Designing a helical minibinder for a Helicobacter pylori Type VII secretion protein

A long, mostly helical surface poses a problem of fit. On this Type VII secretion protein from Helicobacter pylori, greasy side chains lie among charged and polar ones, and a binder must cover the first kind without cutting the second off from water or a partner. All structures and binding effects here are computed, not measured.

The target sequence: MSRVQMDTEEVREFVGHLERFKELLREEVNSLSNHFHNLESWRDARRDKFSEVLDNLKSTFNEFDEAAQEQIAWLKERIRVLEEDY

The starting binder, 86 residues forming two helices joined by a loop: EEEEEEEEELIEELEELLEEVEALIEILSEGKRIIVEAMIKAPESLDESMLRVLGEIERWLAQMGEPLREKAAFLRRVLEEIREGQ

Computed backbone of the complex, before any changes:
């Protein structure tokens, strides 16, 4: 009866873990950004260099977040089709 | 005197910032472990397209991890310079 070549429930659980992981990562990136911006006592050129690095991190995270969301959506749709299409 | 107190406060704040960067690195490592576990535990449960998608997500996580490790090293260097220049 079950002709499922893969265990879609295991993949579904994995996708859920990825979603939670992505949200935790977002929260930590935001926390780091807020902490850095509240750090007023650091006022030398090295702070400016770190600011550039932090801006790059936020940009990289936004790219990851968008790409990962697309992949997660694709995985969910693939699971839905496999569970229904047969 | 006041400069020493401000420098000690800066050191403490940078150490906290470094801890947050290191926490992000650990979170990324956990995300990689989740992906690797799925691919090892249930290889027959994942079709070729899903494996490719998981590999892409892992690649994006690695792209975030490399700059974060460089940022942690940068913060450690800044802390070292402040302590040496006291």
């Amino acid at each position: 009866m079950s002709r499922v070549q893969m265990d879609t429930e295991e993949v579904r659980e994995f996708v859920g873990h990825l979603e939670r992981f992505k949200e935790l990562l977002r929260e930590e990136v935001n926390s780091l950004s807020n902490h850095f911006h509240n750090l007023e006592s650091w006022r030398d050129a090295r702070r400016d260099k770190f600011s550039e690095v932090l801006d790059n991190l936020k940009s990289t995270f936004n790219e990851f977040d968008e790409a990962a969301q697309e992949q997660i959506a694709w995985l969910k749709e693939r699971i839905r089709v496999l569970e229904e299409d047969y | 005197e006041e400069e020493e107190e401000e420098e000690e406060e800066l050191i403490e704040e940078l150490e906290e910032l470094l801890e947050e960067v290191e926490a992000l690195i650990e979170i990324l490592s956990e995300g990689k472990r989740i992906i690797v576990e799925a691919m090892i535990k249930a290889p027959e449960s994942l079709d070729e397209s899903m494996l490719r998608v998981l590999g892409e997500i892992e690649r994006w996580l690695a792209q975030m991890g490399e700059p974060l490790r460089e940022k942690a090293a940068f913060l450690r260097r800044v802390l070292e310079e402040i302590r040496e220049g006291q």

Each mutant is made from the working design, the best so far, and compared with it. Every swap is in the binder.

The first mutant swaps D to E at position 47, V to S at position 53 and V to S at position 78. In the loop, D47 forms a salt bridge with target R78, while on the second helix V53 touches target Q71 and V78 touches target W42 and R46. Predicted binding is reduced, and no reliable pose emerges. Serine offers less nonpolar surface than valine, a possible cost, but the swaps cannot be separated.

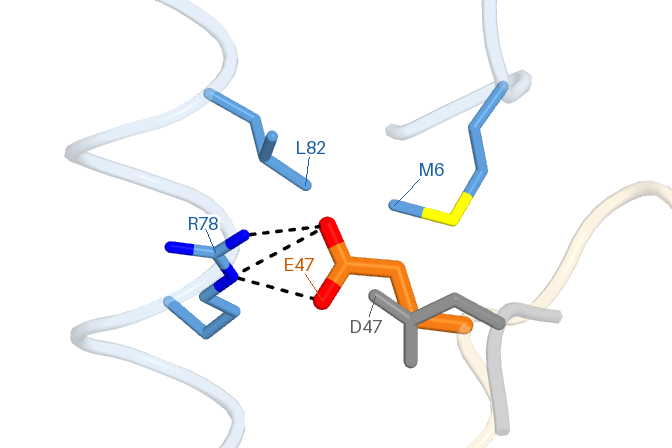
D to E at position 47 with target M6, R78 and L82, the old side chain in gray, the new in orange and the target's residues in blue. The close-ups each come from a single predicted structure, whose polar contacts are dashed; the text counts only contacts that most of the models share.

Next come E to T at position 13, L to A at position 24 and V to A at position 53. On the first helix, E13 hydrogen-bonds to target H35 and touches target L39, and L24 meets target L25, E28 and V29. V53 rests against target Q71. The mutant comes out behind in the prediction, its placement uncertain. Each side chain shrinks, so lost contact is a plausible cause.

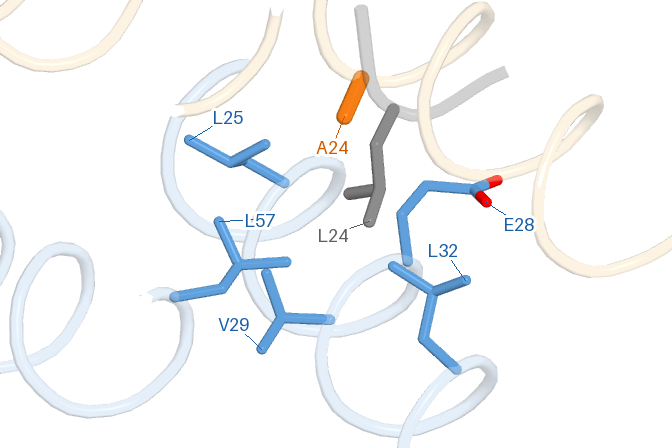
L to A at position 24 with target L25, E28, V29, L32 and L57.

Consider E to N at position 16, I to V at position 27 and E to D at position 56. E16 grazes target H35, I27 lies against target F21, L25 and E28, and E56 has no lasting partner. The set is computed to be unfavorable and yields no dependable complex. Trimming I27 may loosen the packing, though the other swaps could contribute.

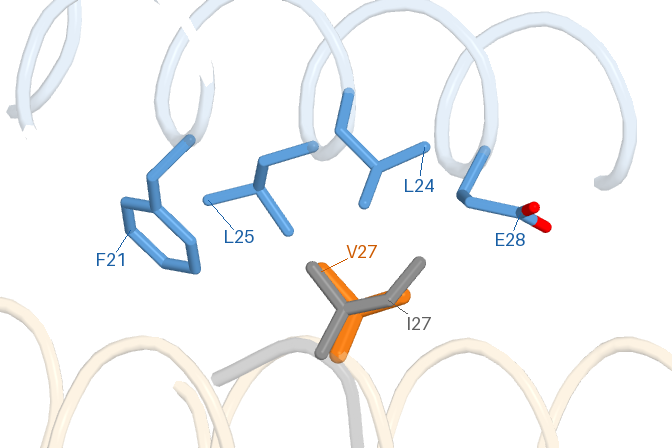
I to V at position 27 with target F21, L24, L25 and E28.

Another mutant combines L to Y at position 10, L to H at position 24 and E to D at position 81. L10 touches target S41 and W42, L24 meets target L25, E28 and V29, and E81 pairs with target R46. It falls behind in the prediction, without a settled pose. Histidine may be too polar for that patch, or aspartate too short for the salt bridge.

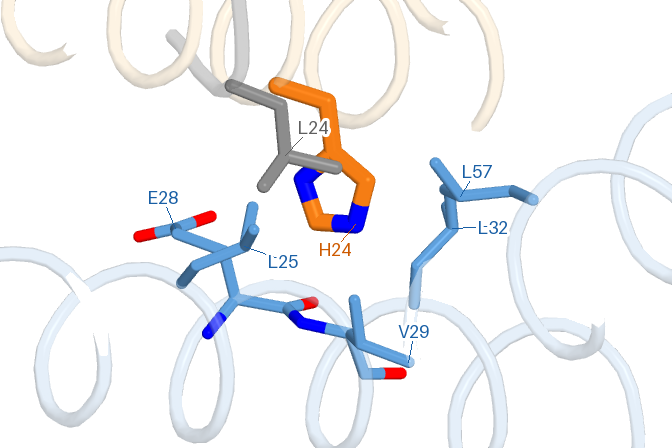
L to H at position 24 with target L25, E28, V29, L32 and L57.

Now take L to Y at position 10 alone, replacing the leucine beside target S41 and W42. Predicted binding is reduced, and the binder cannot be placed with confidence. This swap is therefore costly by itself, perhaps because a rigid ring fits poorly where leucine sits.

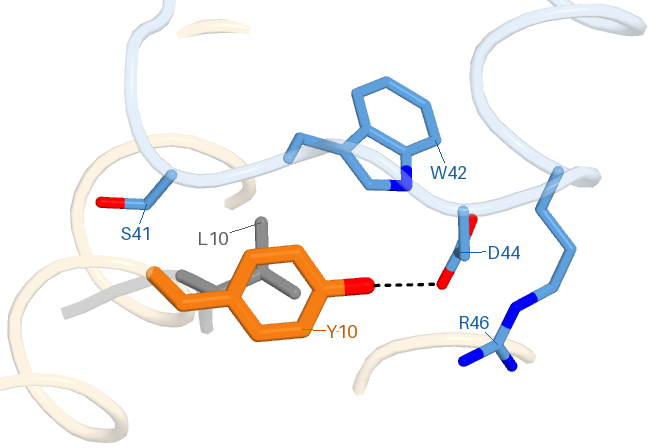
L to Y at position 10 with target S41, W42, D44 and R46.

E to V at position 13 changes the residue that hydrogen-bonds to target H35 and touches target L39. The swap is computed to be unfavorable, with no trustworthy pose. Valine's side chain cannot hydrogen-bond, which suggests that glutamate's reach and polar tip matter here.

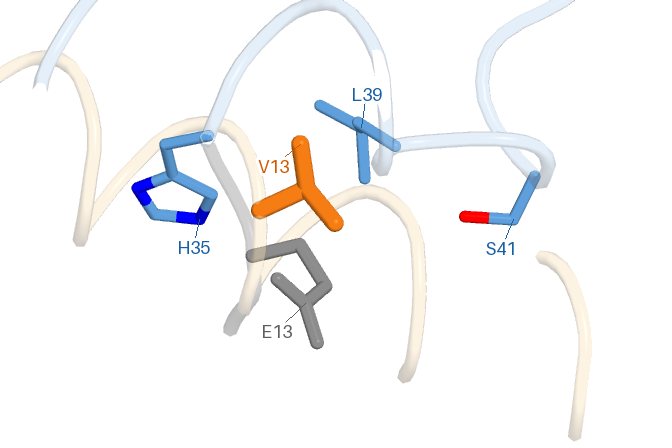
E to V at position 13, laid onto the earlier design's pose, with target H35, L39 and S41.

The next swaps are L to E at position 10, E to F at position 13 and I to F at position 82. L10 contacts target S41 and W42, E13 contacts target H35 and L39, and I82 has no steady partner. This mutant comes out behind in the prediction, its pose unresolved. Placing a charge by the tryptophan and removing the histidine's partner are both possible costs.

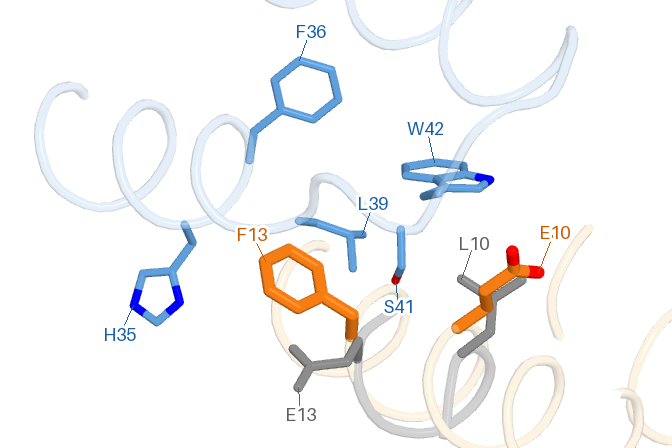
L to E at position 10 and E to F at position 13 with target H35, F36, L39, S41 and W42.

E to Q at position 20 is paired with F to V at position 74. E20 touches target L32 and hydrogen-bonds to target H35, while F74 leans on target R46. Predicted binding is reduced, and no convincing complex forms. Glutamine can still hydrogen-bond, so the missing charge or the missing ring may be responsible.

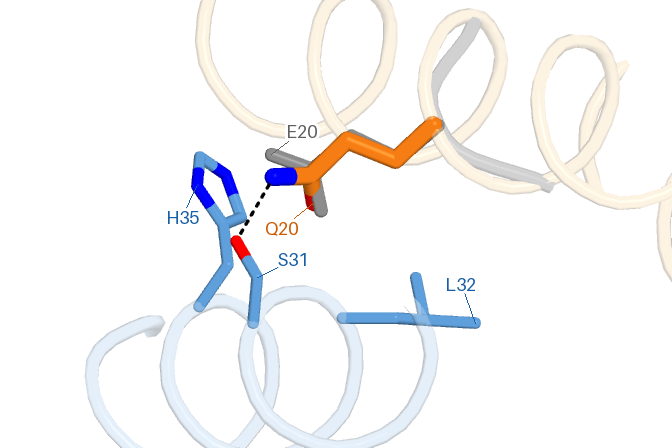
E to Q at position 20 with target S31, L32 and H35.

I to L at position 27 reshapes the side chain lying against target F21, L25 and E28. Predicted binding is essentially unchanged, and the swap is not kept. Leucine retains target L25 and E28 and trades target F21 for L24, while binder E56 gains a hydrogen bond to target Q71. A nonpolar residue of equal size apparently serves about as well.

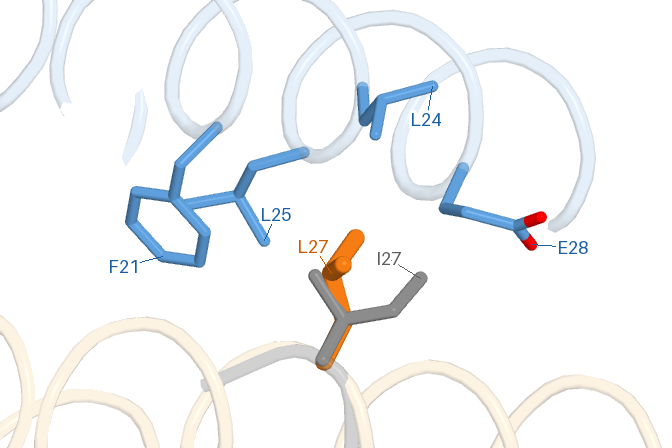
I to L at position 27 with target F21, L24, L25 and E28.

L to F at position 10 returns to the contact with target S41 and W42. The mutant comes out behind in the prediction and has no reliable pose. Since phenylalanine lacks tyrosine's hydroxyl, the ring's bulk or shape is the likelier problem for both.

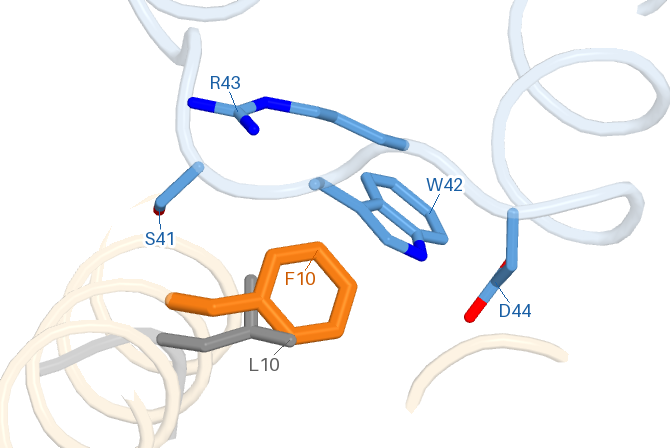
L to F at position 10, laid onto the earlier design's pose, with target S41, W42, R43 and D44.

Now L to F at position 10 joins V to P at position 53, altering the contacts with target S41 and W42 and with target Q71. The pair is computed to be unfavorable, with placement in doubt. Proline tends to disrupt helices, but the phenylalanine already costs predicted binding alone.

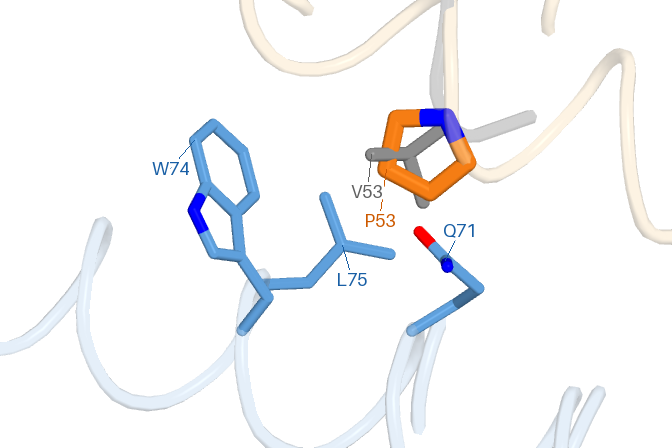
V to P at position 53 with target Q71, W74 and L75.

Take E to Q at position 16, I to P at position 27 and E to L at position 81. E16 brushes target H35, I27 meets target F21, L25 and E28, and E81 forms a salt bridge with target R46. Predicted binding is reduced, and no firm pose appears. A proline within the helix and the loss of an ion pair are both reasonable suspects.

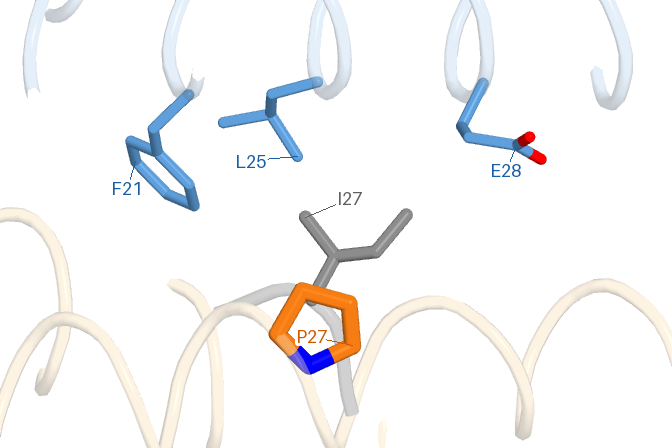
I to P at position 27, laid onto the earlier design's pose, with target F21, L25 and E28.

E to D at position 44, in the loop, comes with E to S at position 56, on the second helix. Neither glutamate has a steady target contact. The mutant comes out far ahead in the prediction and becomes the working design. D44 only grazes target Q5, S56 has no lasting partner, and binder I34 loses touch with target H17. These contacts do not explain the gain, and neither swap can take sole credit.

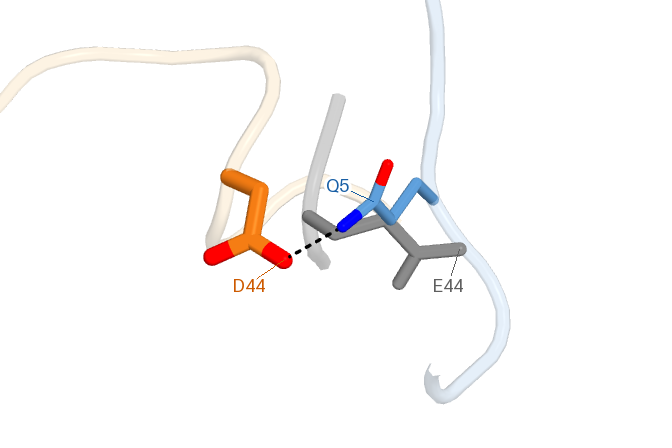
E to D at position 44 with target Q5.

K to Q at position 71 replaces a lysine that lies against target F50 and V53 and hydrogen-bonds to the backbone of target K49. Predicted binding is greatly improved, and the swap is carried forward. Glutamine keeps the packing without that hydrogen bond. Elsewhere, binder I34 regains target H17, and binder A23 and E20 come near target E28, the latter pairing like charges. A neutral side chain probably suits a spot that is partly nonpolar and close to the target's own lysine.

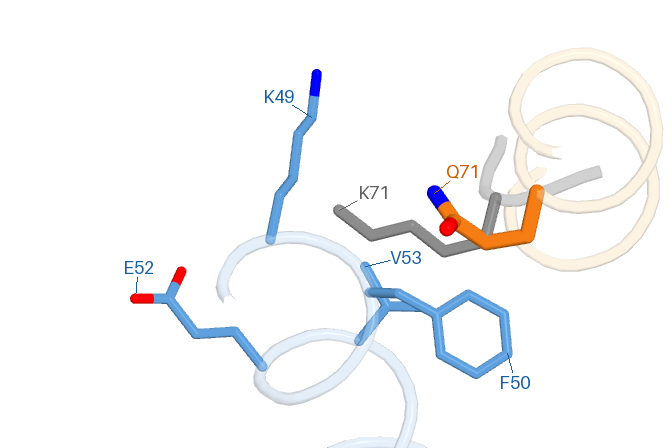
K to Q at position 71 with target K49, F50, E52 and V53.

V to L at position 78 enlarges the residue touching target W42 and R46. It is computed to be unfavorable and is dropped. Leucine keeps only target W42. Binder F74 gains that tryptophan but loses target K49, binder L75 loses the tryptophan, and binder S49 loses target W74. The longer side chain seems to disturb its neighbors' packing.

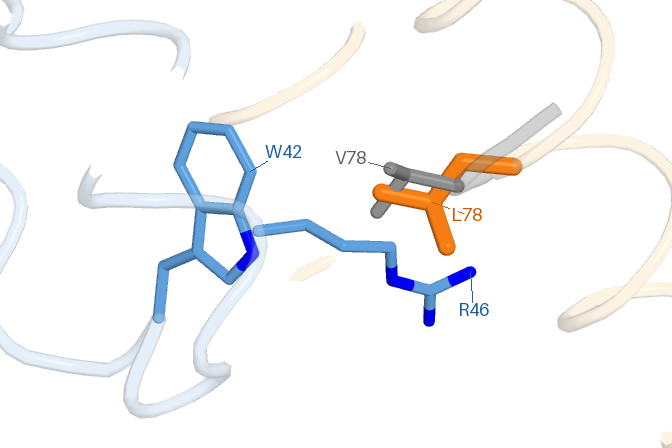
V to L at position 78 with target W42 and R46.

The next mutant swaps L to Q at position 24 and I to V at position 57. L24 now contacts target E28 and V29, and I57 contacts target L18 and F64. It comes out far behind in the prediction, with no credible pose. Both swaps remove nonpolar surface from the interface, a likely cause, though their shares are unknown.

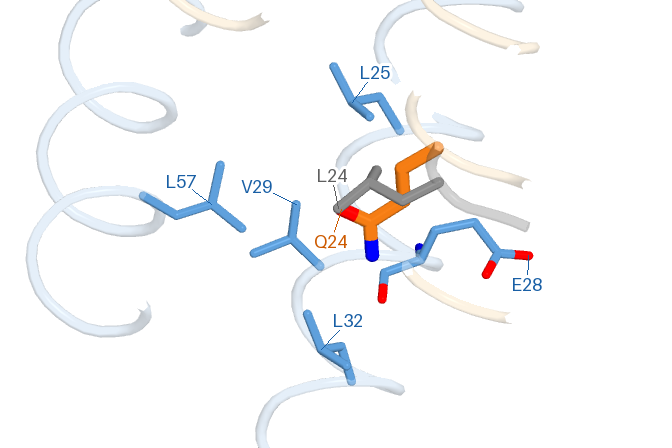
L to Q at position 24 with target L25, E28, V29, L32 and L57.

Consider A to F at position 38, W to R at position 60 and P to M at position 67. A38 touches target F14, and P67 has no steady partner. W60 lies against target L25, T60, F61 and F64 and hydrogen-bonds to the backbone of that threonine. Predicted binding is improved, and all three swaps enter the working design.

F38 reaches target V11 as well as F14. R60 keeps target T60 and F64 and forms a salt bridge with target E63, while M67 meets target N56 and L57. Binder I57 and L61 add contacts, and binder E20, A23 and L24 draw away from target E28. Wider packing, the ion pair and a helix relieved of proline could each help, but none is tested alone.

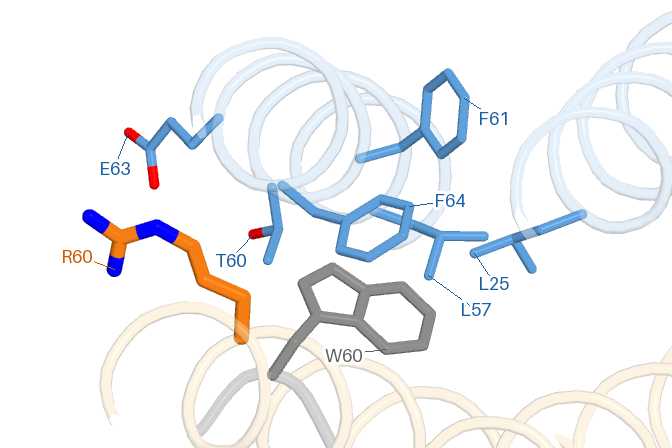
W to R at position 60 with target L25, L57, T60, F61, E63 and F64.

K to R at position 41 accompanies L to F at position 54. K41 just reaches target E10, and L54 touches target F14 and Q71. Predicted binding is about the same, so the working design stands. R41 gains a salt bridge with target E10 and hydrogen bonds to the backbone of target V4 and M6. F54 adds target L18 and L75, while binder F38 trades target V11 for M6 and L75. The richer contacts do not account for the level result.

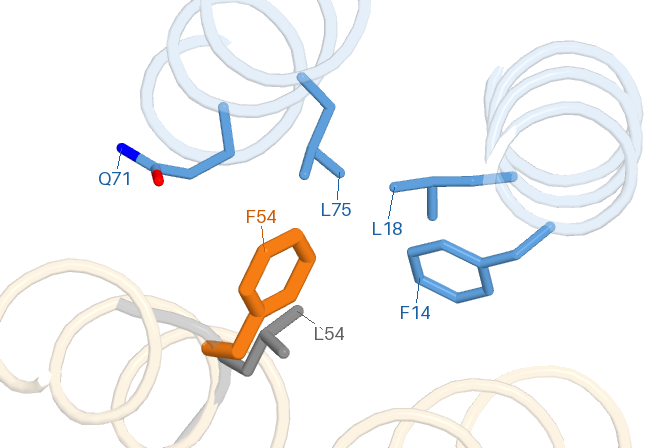
L to F at position 54 with target F14, L18, Q71 and L75.

Now come E to D at position 16, M to A at position 64 and L to E at position 75. E16 skims target H35, M64 nestles among target L25, L57, T60 and F61, and L75 meets target W42 and F50. Predicted binding is sharply reduced. D16 still skims the histidine, but A64 scarcely reaches target L57 and T60, and E75 keeps only target F50. An emptied pocket and a charge against an aromatic ring probably cost most, although neither is isolated.

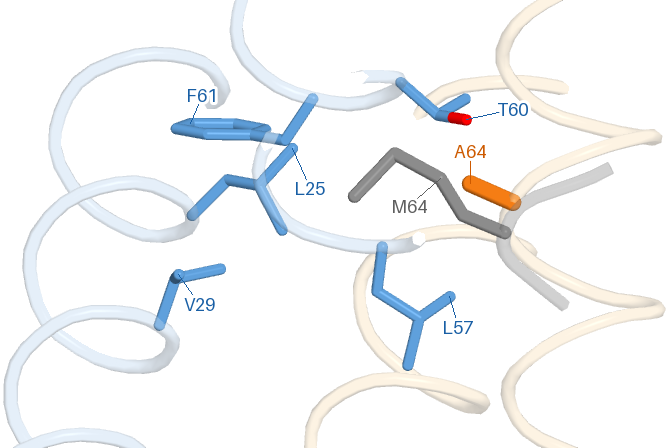
M to A at position 64 with target L25, V29, L57, T60 and F61.

The best design overall carries F38, D44, S56, R60, M67 and Q71. It comes out far ahead of the start in the prediction, with a confidently modelled interface.

Its sequence: EEEEEEEEELIEELEELLEEVEALIEILSEGKRIIVEFMIKAPDSLDESMLRVLGSIERRLAQMGEMLREQAAFLRRVLEEIREGQ

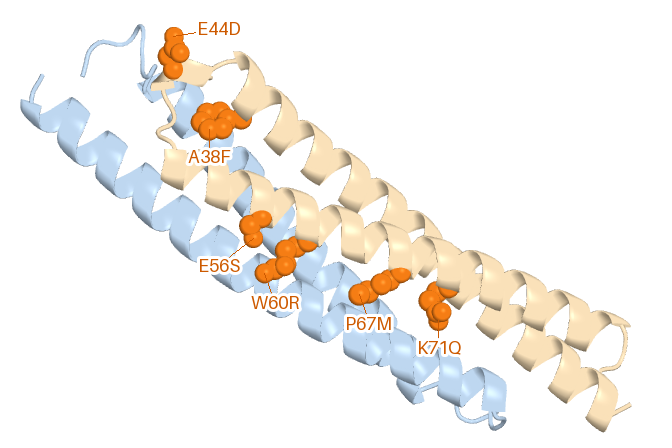
The whole final complex, with the target pale blue, the binder pale orange and the side chains that differ from the start as orange spheres.

For this target, the predictions favor nonpolar packing along both binder helices. Binder L17, L24, M64 and L75 cover the target's leucines, valine and aromatic rings from W42 and F50 to F61, and binder F38, L54 and I57 extend the cover to target F14 and F64. Shape matters as well as greasiness: near target W42, leucine is preferred to an aromatic ring at binder position 10 and valine to leucine at position 78, while position 27 accepts isoleucine or leucine.

Among the binder's polar residues, single swaps support glutamate at position 13, facing target H35, and neutral glutamine at position 71, beside target F50 and V53. Binder E20 by target H35, R60 by target E63 and E81 by target R46 are supported only by combined swaps, as are M67 and the unexplained pair D44 and S56. The predictions generally discourage shrinking the central nonpolar residues, making them polar or putting proline into the helices, and they show that extra contacts alone need not improve predicted binding.